# Nanobody design against a bacterial CheW-like domain-containing protein

The target was a bacterial CheW-like domain-containing protein.

Target sequence: MMFLYVRVGNRDVALRLEDVEEVVKKKTLTPIPLSPPGFEGVMLLRGSPVPVYSLSSIMGEEKGEGKIVVVLKEKRGLLVDEVLGIKKGEPTPLSGSELASGTLGDTVVLDIEKIKRRIKW

Starting nanobody, numbered sequentially along the chain: QVQLVETGGGLVQPGGSLRLSCTASGFTSDYLLRTWYRQAPGKQRELVAVILILNNSKNYTDSVRGRFTISRDNTKNMVYLQMNSLKPEDTAVYYCNVRLPSSWGQGTQVTVSS

Predicted starting complex, target first:
Amino acid sequence: MMFLYVRVGNRDVALRLEDVEEVVKKKTLTPIPLSPPGFEGVMLLRGSPVPVYSLSSIMGEEKGEGKIVVVLKEKRGLLVDEVLGIKKGEPTPLSGSELASGTLGDTVVLDIEKIKRRIKW
Amino acid sequence: QVQLVETGGGLVQPGGSLRLSCTASGFTSDYLLRTWYRQAPGKQRELVAVILILNNSKNYTDSVRGRFTISRDNTKNMVYLQMNSLKPEDTAVYYCNVRLPSSWGQGTQVTVSS
């Protein structure tokens, strides 16, 4: 399987490439009043609104520069600090995690379905 | 709007080589992934190669690893797929994409046949 490696605060994490629609530089985010914690705003991508959430906030990590948006197939964005690369691997399963499905060495593989539940998008 | 044009396909003998080119126009500088897909007759479109243009991190599906090389030319906003040691099973229409779900070009036909 292929994975997109990203930096969030002081941690590296992995996302399954099959869950990723696009990786884009952050554009202007329009805030929405009364939005839940971790919501950064709405980005327009080719005229379509993309809600963007802070992955550092979701993970409880220190906020970094937040320069990159990873756009998921459900047209939601995750704000991350850097994109590090694309690597193949077979994750070791991880049970009982609130956000992760497995590990690739020392790198946690995030589970998009668990993230969706955490932020109720 | 983003437009994608694939060129460089053709008929080649097994063991031969082809170089595919992808020209993208529009807001492509904001899109950091470039991907080649292929679709053989009667099969689903499959990922072949991907490059992250920020740092040239690359990866390939197992069936083409070691034979195909994805690359880009920043000065021309172009992405390439160098295909070496071609096999009949590589016969397909090849598509480049900037990971836009609704922006597929016409593709370029690659036929590997004796």

All structures and binding outcomes here were computed predictions, not laboratory measurements.

## Position 33 and the CDR3 loop

Round 1 swapped L to Y at position 33 in CDR1, where the leucine had rested against the target's V23. This was predicted to destabilize the complex severely, and the starting design remained the baseline. No reliable pose emerged, perhaps because a rigid aromatic ring fitted poorly beside that valine.

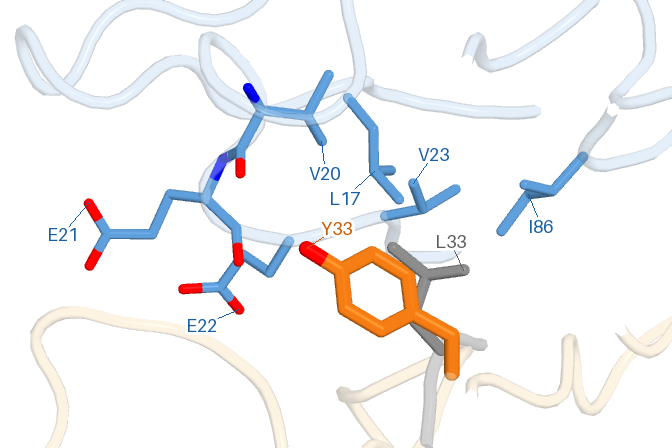
L to Y at position 33 near target V23 and I86, with the old side chain gray, the new one orange and target residues blue. In every panel, a dashed line is a polar contact in that particular model; the text counts only contacts that most of the models share.

Round 2 combined L to M at position 33, facing target V23, with L to R at position 100 in CDR3, where the leucine had touched target E22 and R46. The pair was predicted to stabilize the complex and became the baseline. M33 kept the V23 contact, while R100 lay against target E21 and formed a backbone-to-backbone hydrogen bond with it. The binder's L52 gained contacts with target L4, G85 and I86, although its R99 lost backbone bonds to V20 and E21. The binder appeared to have resettled, and neither swap could be credited alone.

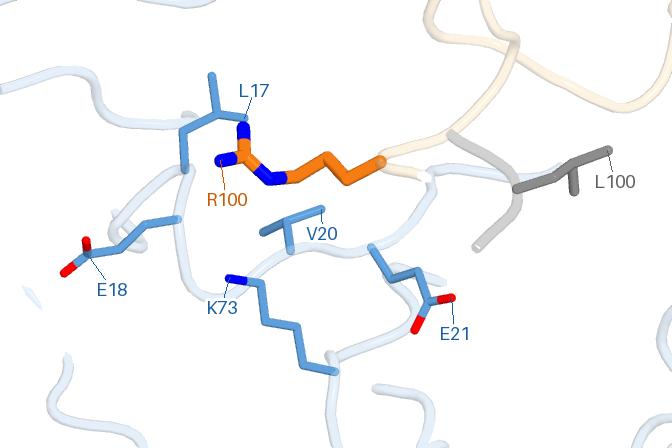
L to R at position 100 near target E18, E21 and K73, with the old binder laid onto the new pose.

Round 3 changed P to R at position 101, where the proline no longer had a consistent target contact. The swap was predicted to stabilize the complex and was carried forward. R101 formed salt bridges with target E18 and E21 and hydrogen bonds to the backbone of E18 and V20, while neighboring R100 gained contacts with L17 and E18. A long, positive side chain probably suited this acidic patch well enough to offset the nearby target K73.

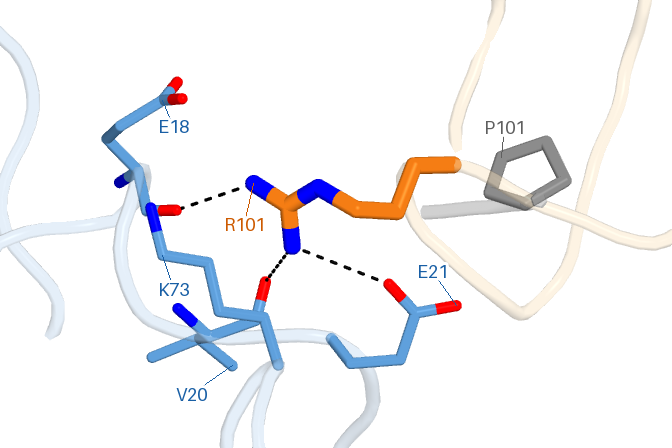
P to R at position 101 beside target E18, V20, E21 and K73.

Round 4 paired S to G at position 29 with R to E at position 100. The serine's backbone had bonded to target K25, and the arginine had lain along L17, E18, V20 and E21. A large destabilization was predicted, so the baseline stood. G29 kept the backbone bond, but E100 only grazed E21, and the binder's R101 lost its bonds to E18. Repulsion from the target's glutamates was the likeliest cause, though the glycine may have contributed.

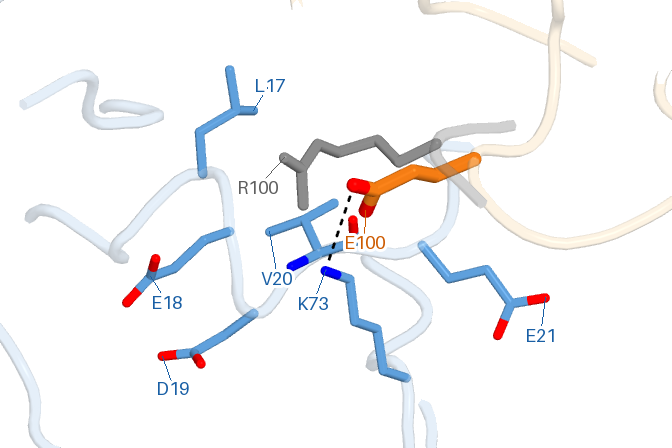
R to E at position 100 near target E18, D19 and E21.

## The strand contacts and the acidic patch

Round 5 made two CDR2 swaps, L to H at position 52 and N to W at position 59. The leucine had nestled among target L4, V83, G85 and I86, while the asparagine had touched M2 and bonded to the I86 backbone. Together they were predicted to destabilize the complex greatly, and both were dropped. With no dependable pose, polarity in a hydrophobic patch and bulk in place of a hydrogen bond were both plausible explanations.

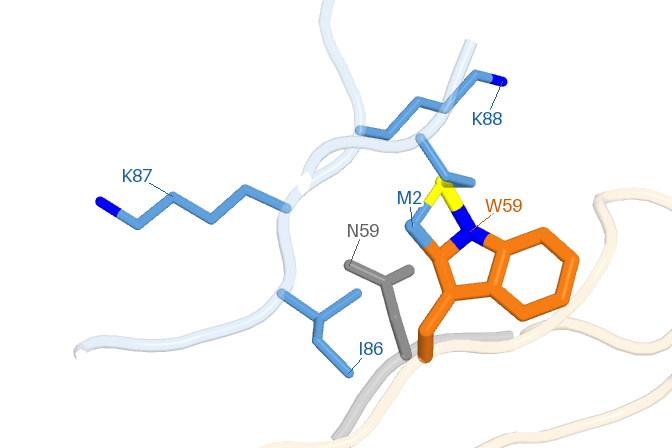
N to W at position 59 near target M2, I86 and K88.

Round 6 tried M to N at position 33, replacing the methionine that met target V23. The prediction was a sharply destabilized complex, and M33 stayed. The binder could not be placed with confidence. Alongside round 1, this suggested that the site preferred a flexible, nonpolar side chain to a short polar one or a ring.

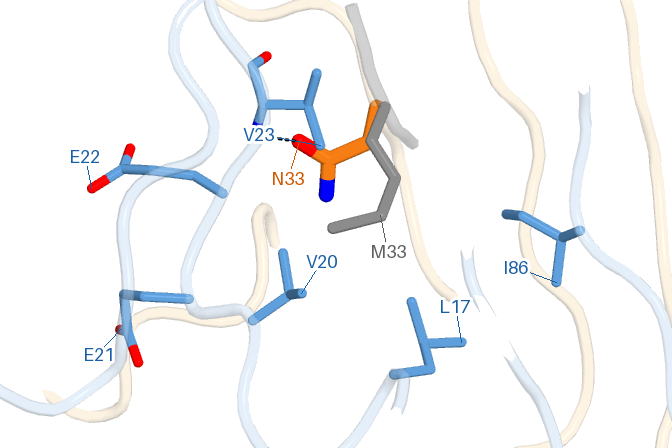
M to N at position 33 near target V20, V23 and I86.

Round 7 swapped R to K at position 99, where the arginine had formed salt bridges with target E21 and E22 and touched R46. This was predicted to destabilize the complex and was not kept. K99 still touched E22 and sat near the like charge of R46, but the salt bridges were gone. Arginine's broad guanidinium group could probably span the glutamates in a way that lysine's single amine could not.

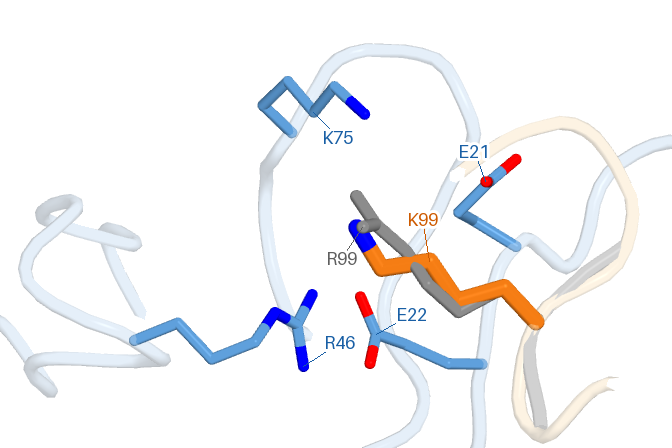
R to K at position 99 beside target E21, E22 and R46.

Round 8 changed L to R at position 52, in the patch formed by target L4, V83, G85 and I86. The complex was predicted to be heavily destabilized, and the leucine was retained. No credible pose was found. Burying a charge among nonpolar residues was probably costly, which also fitted the histidine tried in round 5.

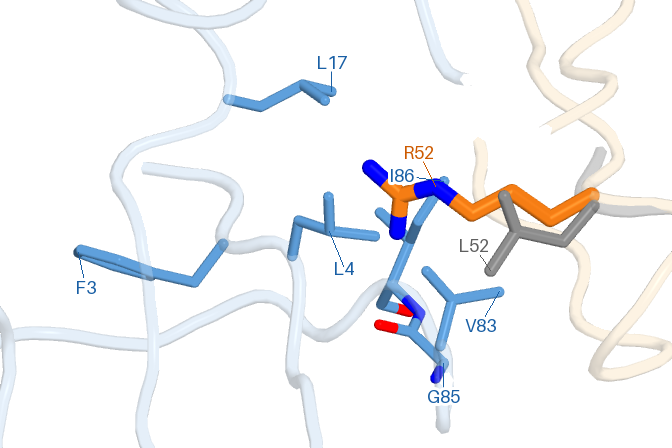
L to R at position 52 near target L4, V83 and I86, with the variant laid onto the earlier design's pose.

Round 9 joined N to P at position 59 with R to K at position 100. The asparagine had bonded to the target's I86 backbone, and the arginine to the backbone of L17, E18 and E21. These swaps were predicted to destabilize the complex severely, leaving the baseline unchanged. The pose was too uncertain to read. Proline may have distorted the binder's strand, or lysine may have offered too few hydrogen bond donors.

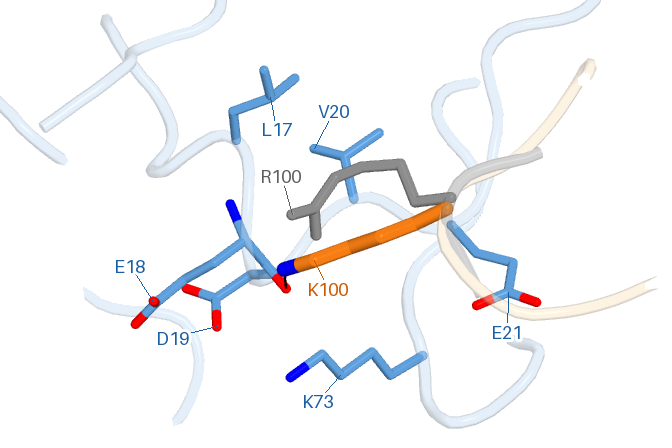
R to K at position 100 near target L17, E18 and E21.

Round 10 combined M to W at position 33, against target V23, with S to R at position 102, where the serine had hydrogen-bonded to target E21. The pair was set aside after a large predicted destabilization. W33 spread over target L17, V20 through V23 and I86, yet the binder's R100 and R101 lost bonds to E18, and R102 sat near the positive target K75. Crowding by the ring, charge repulsion or both may have outweighed the wider contact.

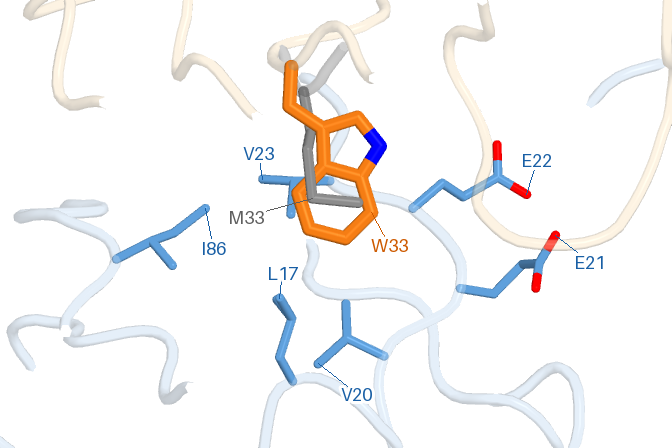
M to W at position 33 among target L17, V20, V23 and I86.

Round 11 made L to G at position 32 and V to L at position 50. The leucine had covered target V23, V24, K25 and I68 and paired with the V23 backbone, while the valine had touched I86. Predicted stability fell steeply, and neither swap was adopted. No trustworthy pose remained. Glycine removed a well-packed side chain and may have loosened the backbone pairing, but crowding at position 50 could not be excluded.

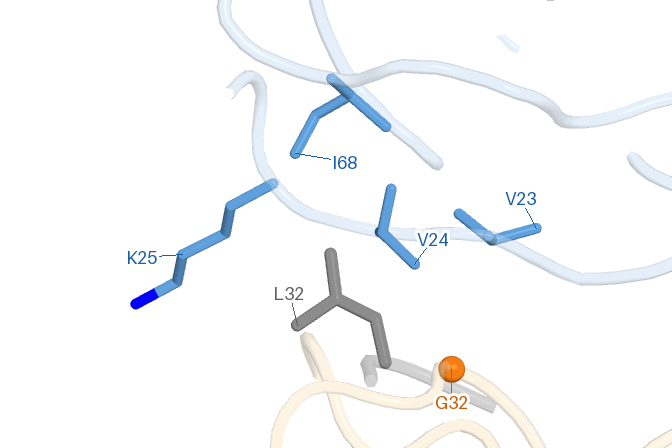
L to G at position 32 beside target V23, V24, K25 and I68.

## The CDR2 turn and the rim

Round 12 swapped N to R at position 55, where the asparagine had hydrogen-bonded to the backbone of target V83 and L84. This was predicted to destabilize the complex, so N55 stayed. R55 touched L84 and made a salt bridge with target E82, but lost the backbone bonds. A probably exposed ion pair seemed a poor trade for short, well-aimed hydrogen bonds.

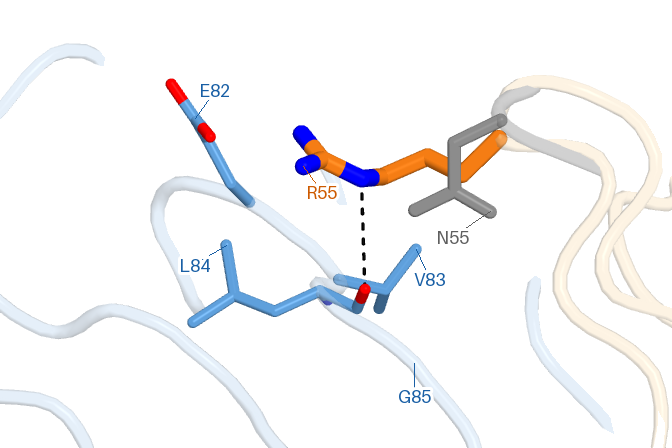
N to R at position 55 near target E82, V83 and L84.

Round 13 paired S to E at position 57 with R to L at position 100. The serine had touched target G85 and bonded to the I86 backbone, while the arginine had engaged L17 through E21. The combination was predicted to destabilize the complex greatly and was discarded. E57 lost the I86 bond. L100 kept much of the packing and the backbone pairing with E21, but not the bonds to L17 and E18. Lost polar contacts at either site could have been responsible.

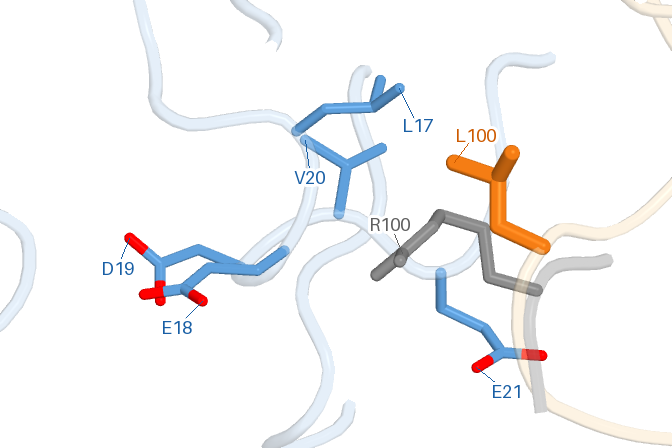
R to L at position 100 near target L17, E18, V20 and E21.

Round 14 changed N to G at position 56, a CDR2 residue with no lasting target contact. The swap was predicted to stabilize the complex and entered the baseline. G56 made no steady contact either, and the binder's R100 lost its salt bridge with target E18, so the contacts did not explain the gain. Glycine may have eased the turn between the binder's N55 and S57.

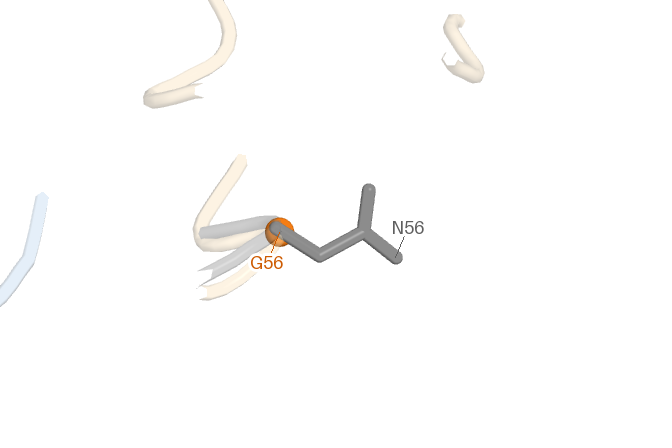
N to G at position 56, with no target residue close enough to be drawn.

Round 15 tried S to V at position 102, where the serine had bonded to target E21. A destabilized complex was predicted, and the serine was kept. V102 scarcely reached E21, and the binder's R101 lost its backbone bond to that residue. The small hydroxyl had probably helped hold this end of CDR3 in place.

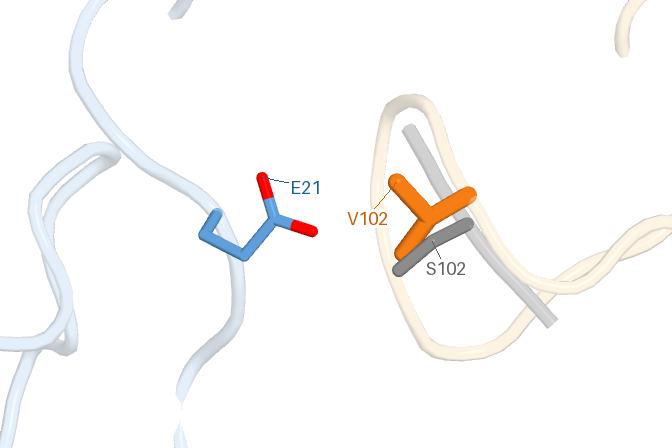
S to V at position 102 beside target E21.

Round 16 combined D to G at position 30 with S to Q at position 57. The aspartate had formed a salt bridge with target K27 and paired with the K25 backbone, and the serine had bonded to the I86 backbone. The pair was predicted to destabilize the complex and was not carried forward. G30 kept the backbone pairing but lost K27, and the binder's S29 lost its bond to K25. Q57, like the earlier glutamate, touched G85 without bonding to I86. Either swap could have accounted for the decline.

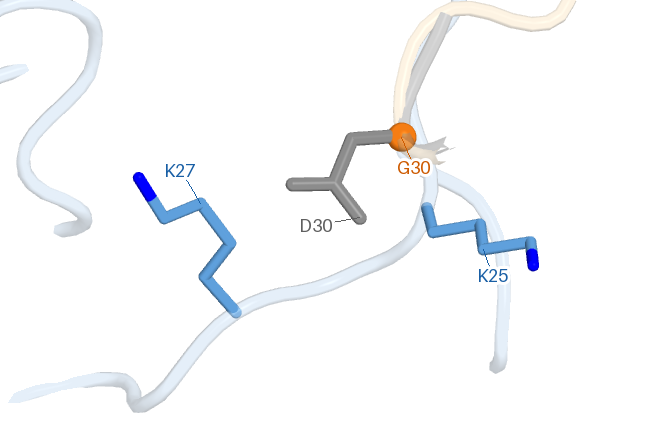
D to G at position 30 beside target K25 and K27.

## The whole interface

The best design was the round 14 baseline, carrying M33, G56, R100 and R101. It was predicted to form a much more stable complex than the start, with a confidently modelled interface.

Final sequence: QVQLVETGGGLVQPGGSLRLSCTASGFTSDYLMRTWYRQAPGKQRELVAVILILNGSKNYTDSVRGRFTISRDNTKNMVYLQMNSLKPEDTAVYYCNVRRRSSWGQGTQVTVSS

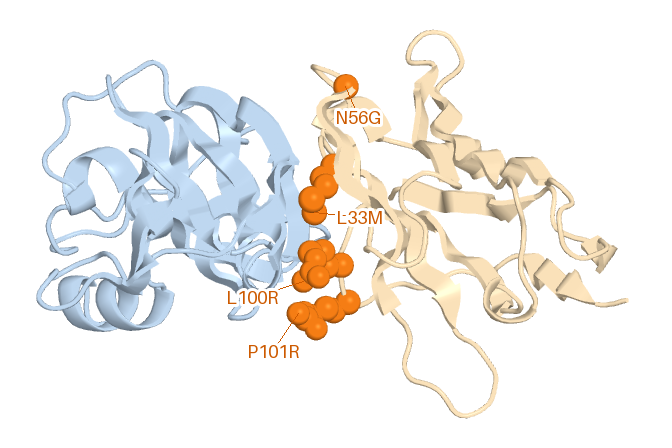
The final complex, with the target pale blue, the binder pale orange and the side chains that differ from the start as orange spheres.

Along the target's V23 to K27 stretch, the predictions favored backbone pairing through binder D30 and L32, with L32 also packing against I68 and D30 meeting K27. Position 33 suited leucine or methionine, and no design with a ring or a short polar group there fared well.

Around the target's V83 to I86 strand, they favored nonpolar V50 and L52 flanked by small hydrogen-bonding N55, S57 and N59, with glycine at 56. Charge at 52 and a long side chain at 55 were disfavored. The preferences at 30, 32, 50, 57 and 59 were less certain, resting only on paired swaps.

At the target's acidic L17 to E22 stretch, the predictions favored arginines at binder positions 99, 100 and 101, followed by serine at 102, although position 100 was never changed alone. In the final model R99 supplied the salt bridges, while R100 and R101 relied on packing and hydrogen bonds involving the backbone. Throughout, the predictions argued against giving up such hydrogen bonds for extra bulk or a new salt bridge.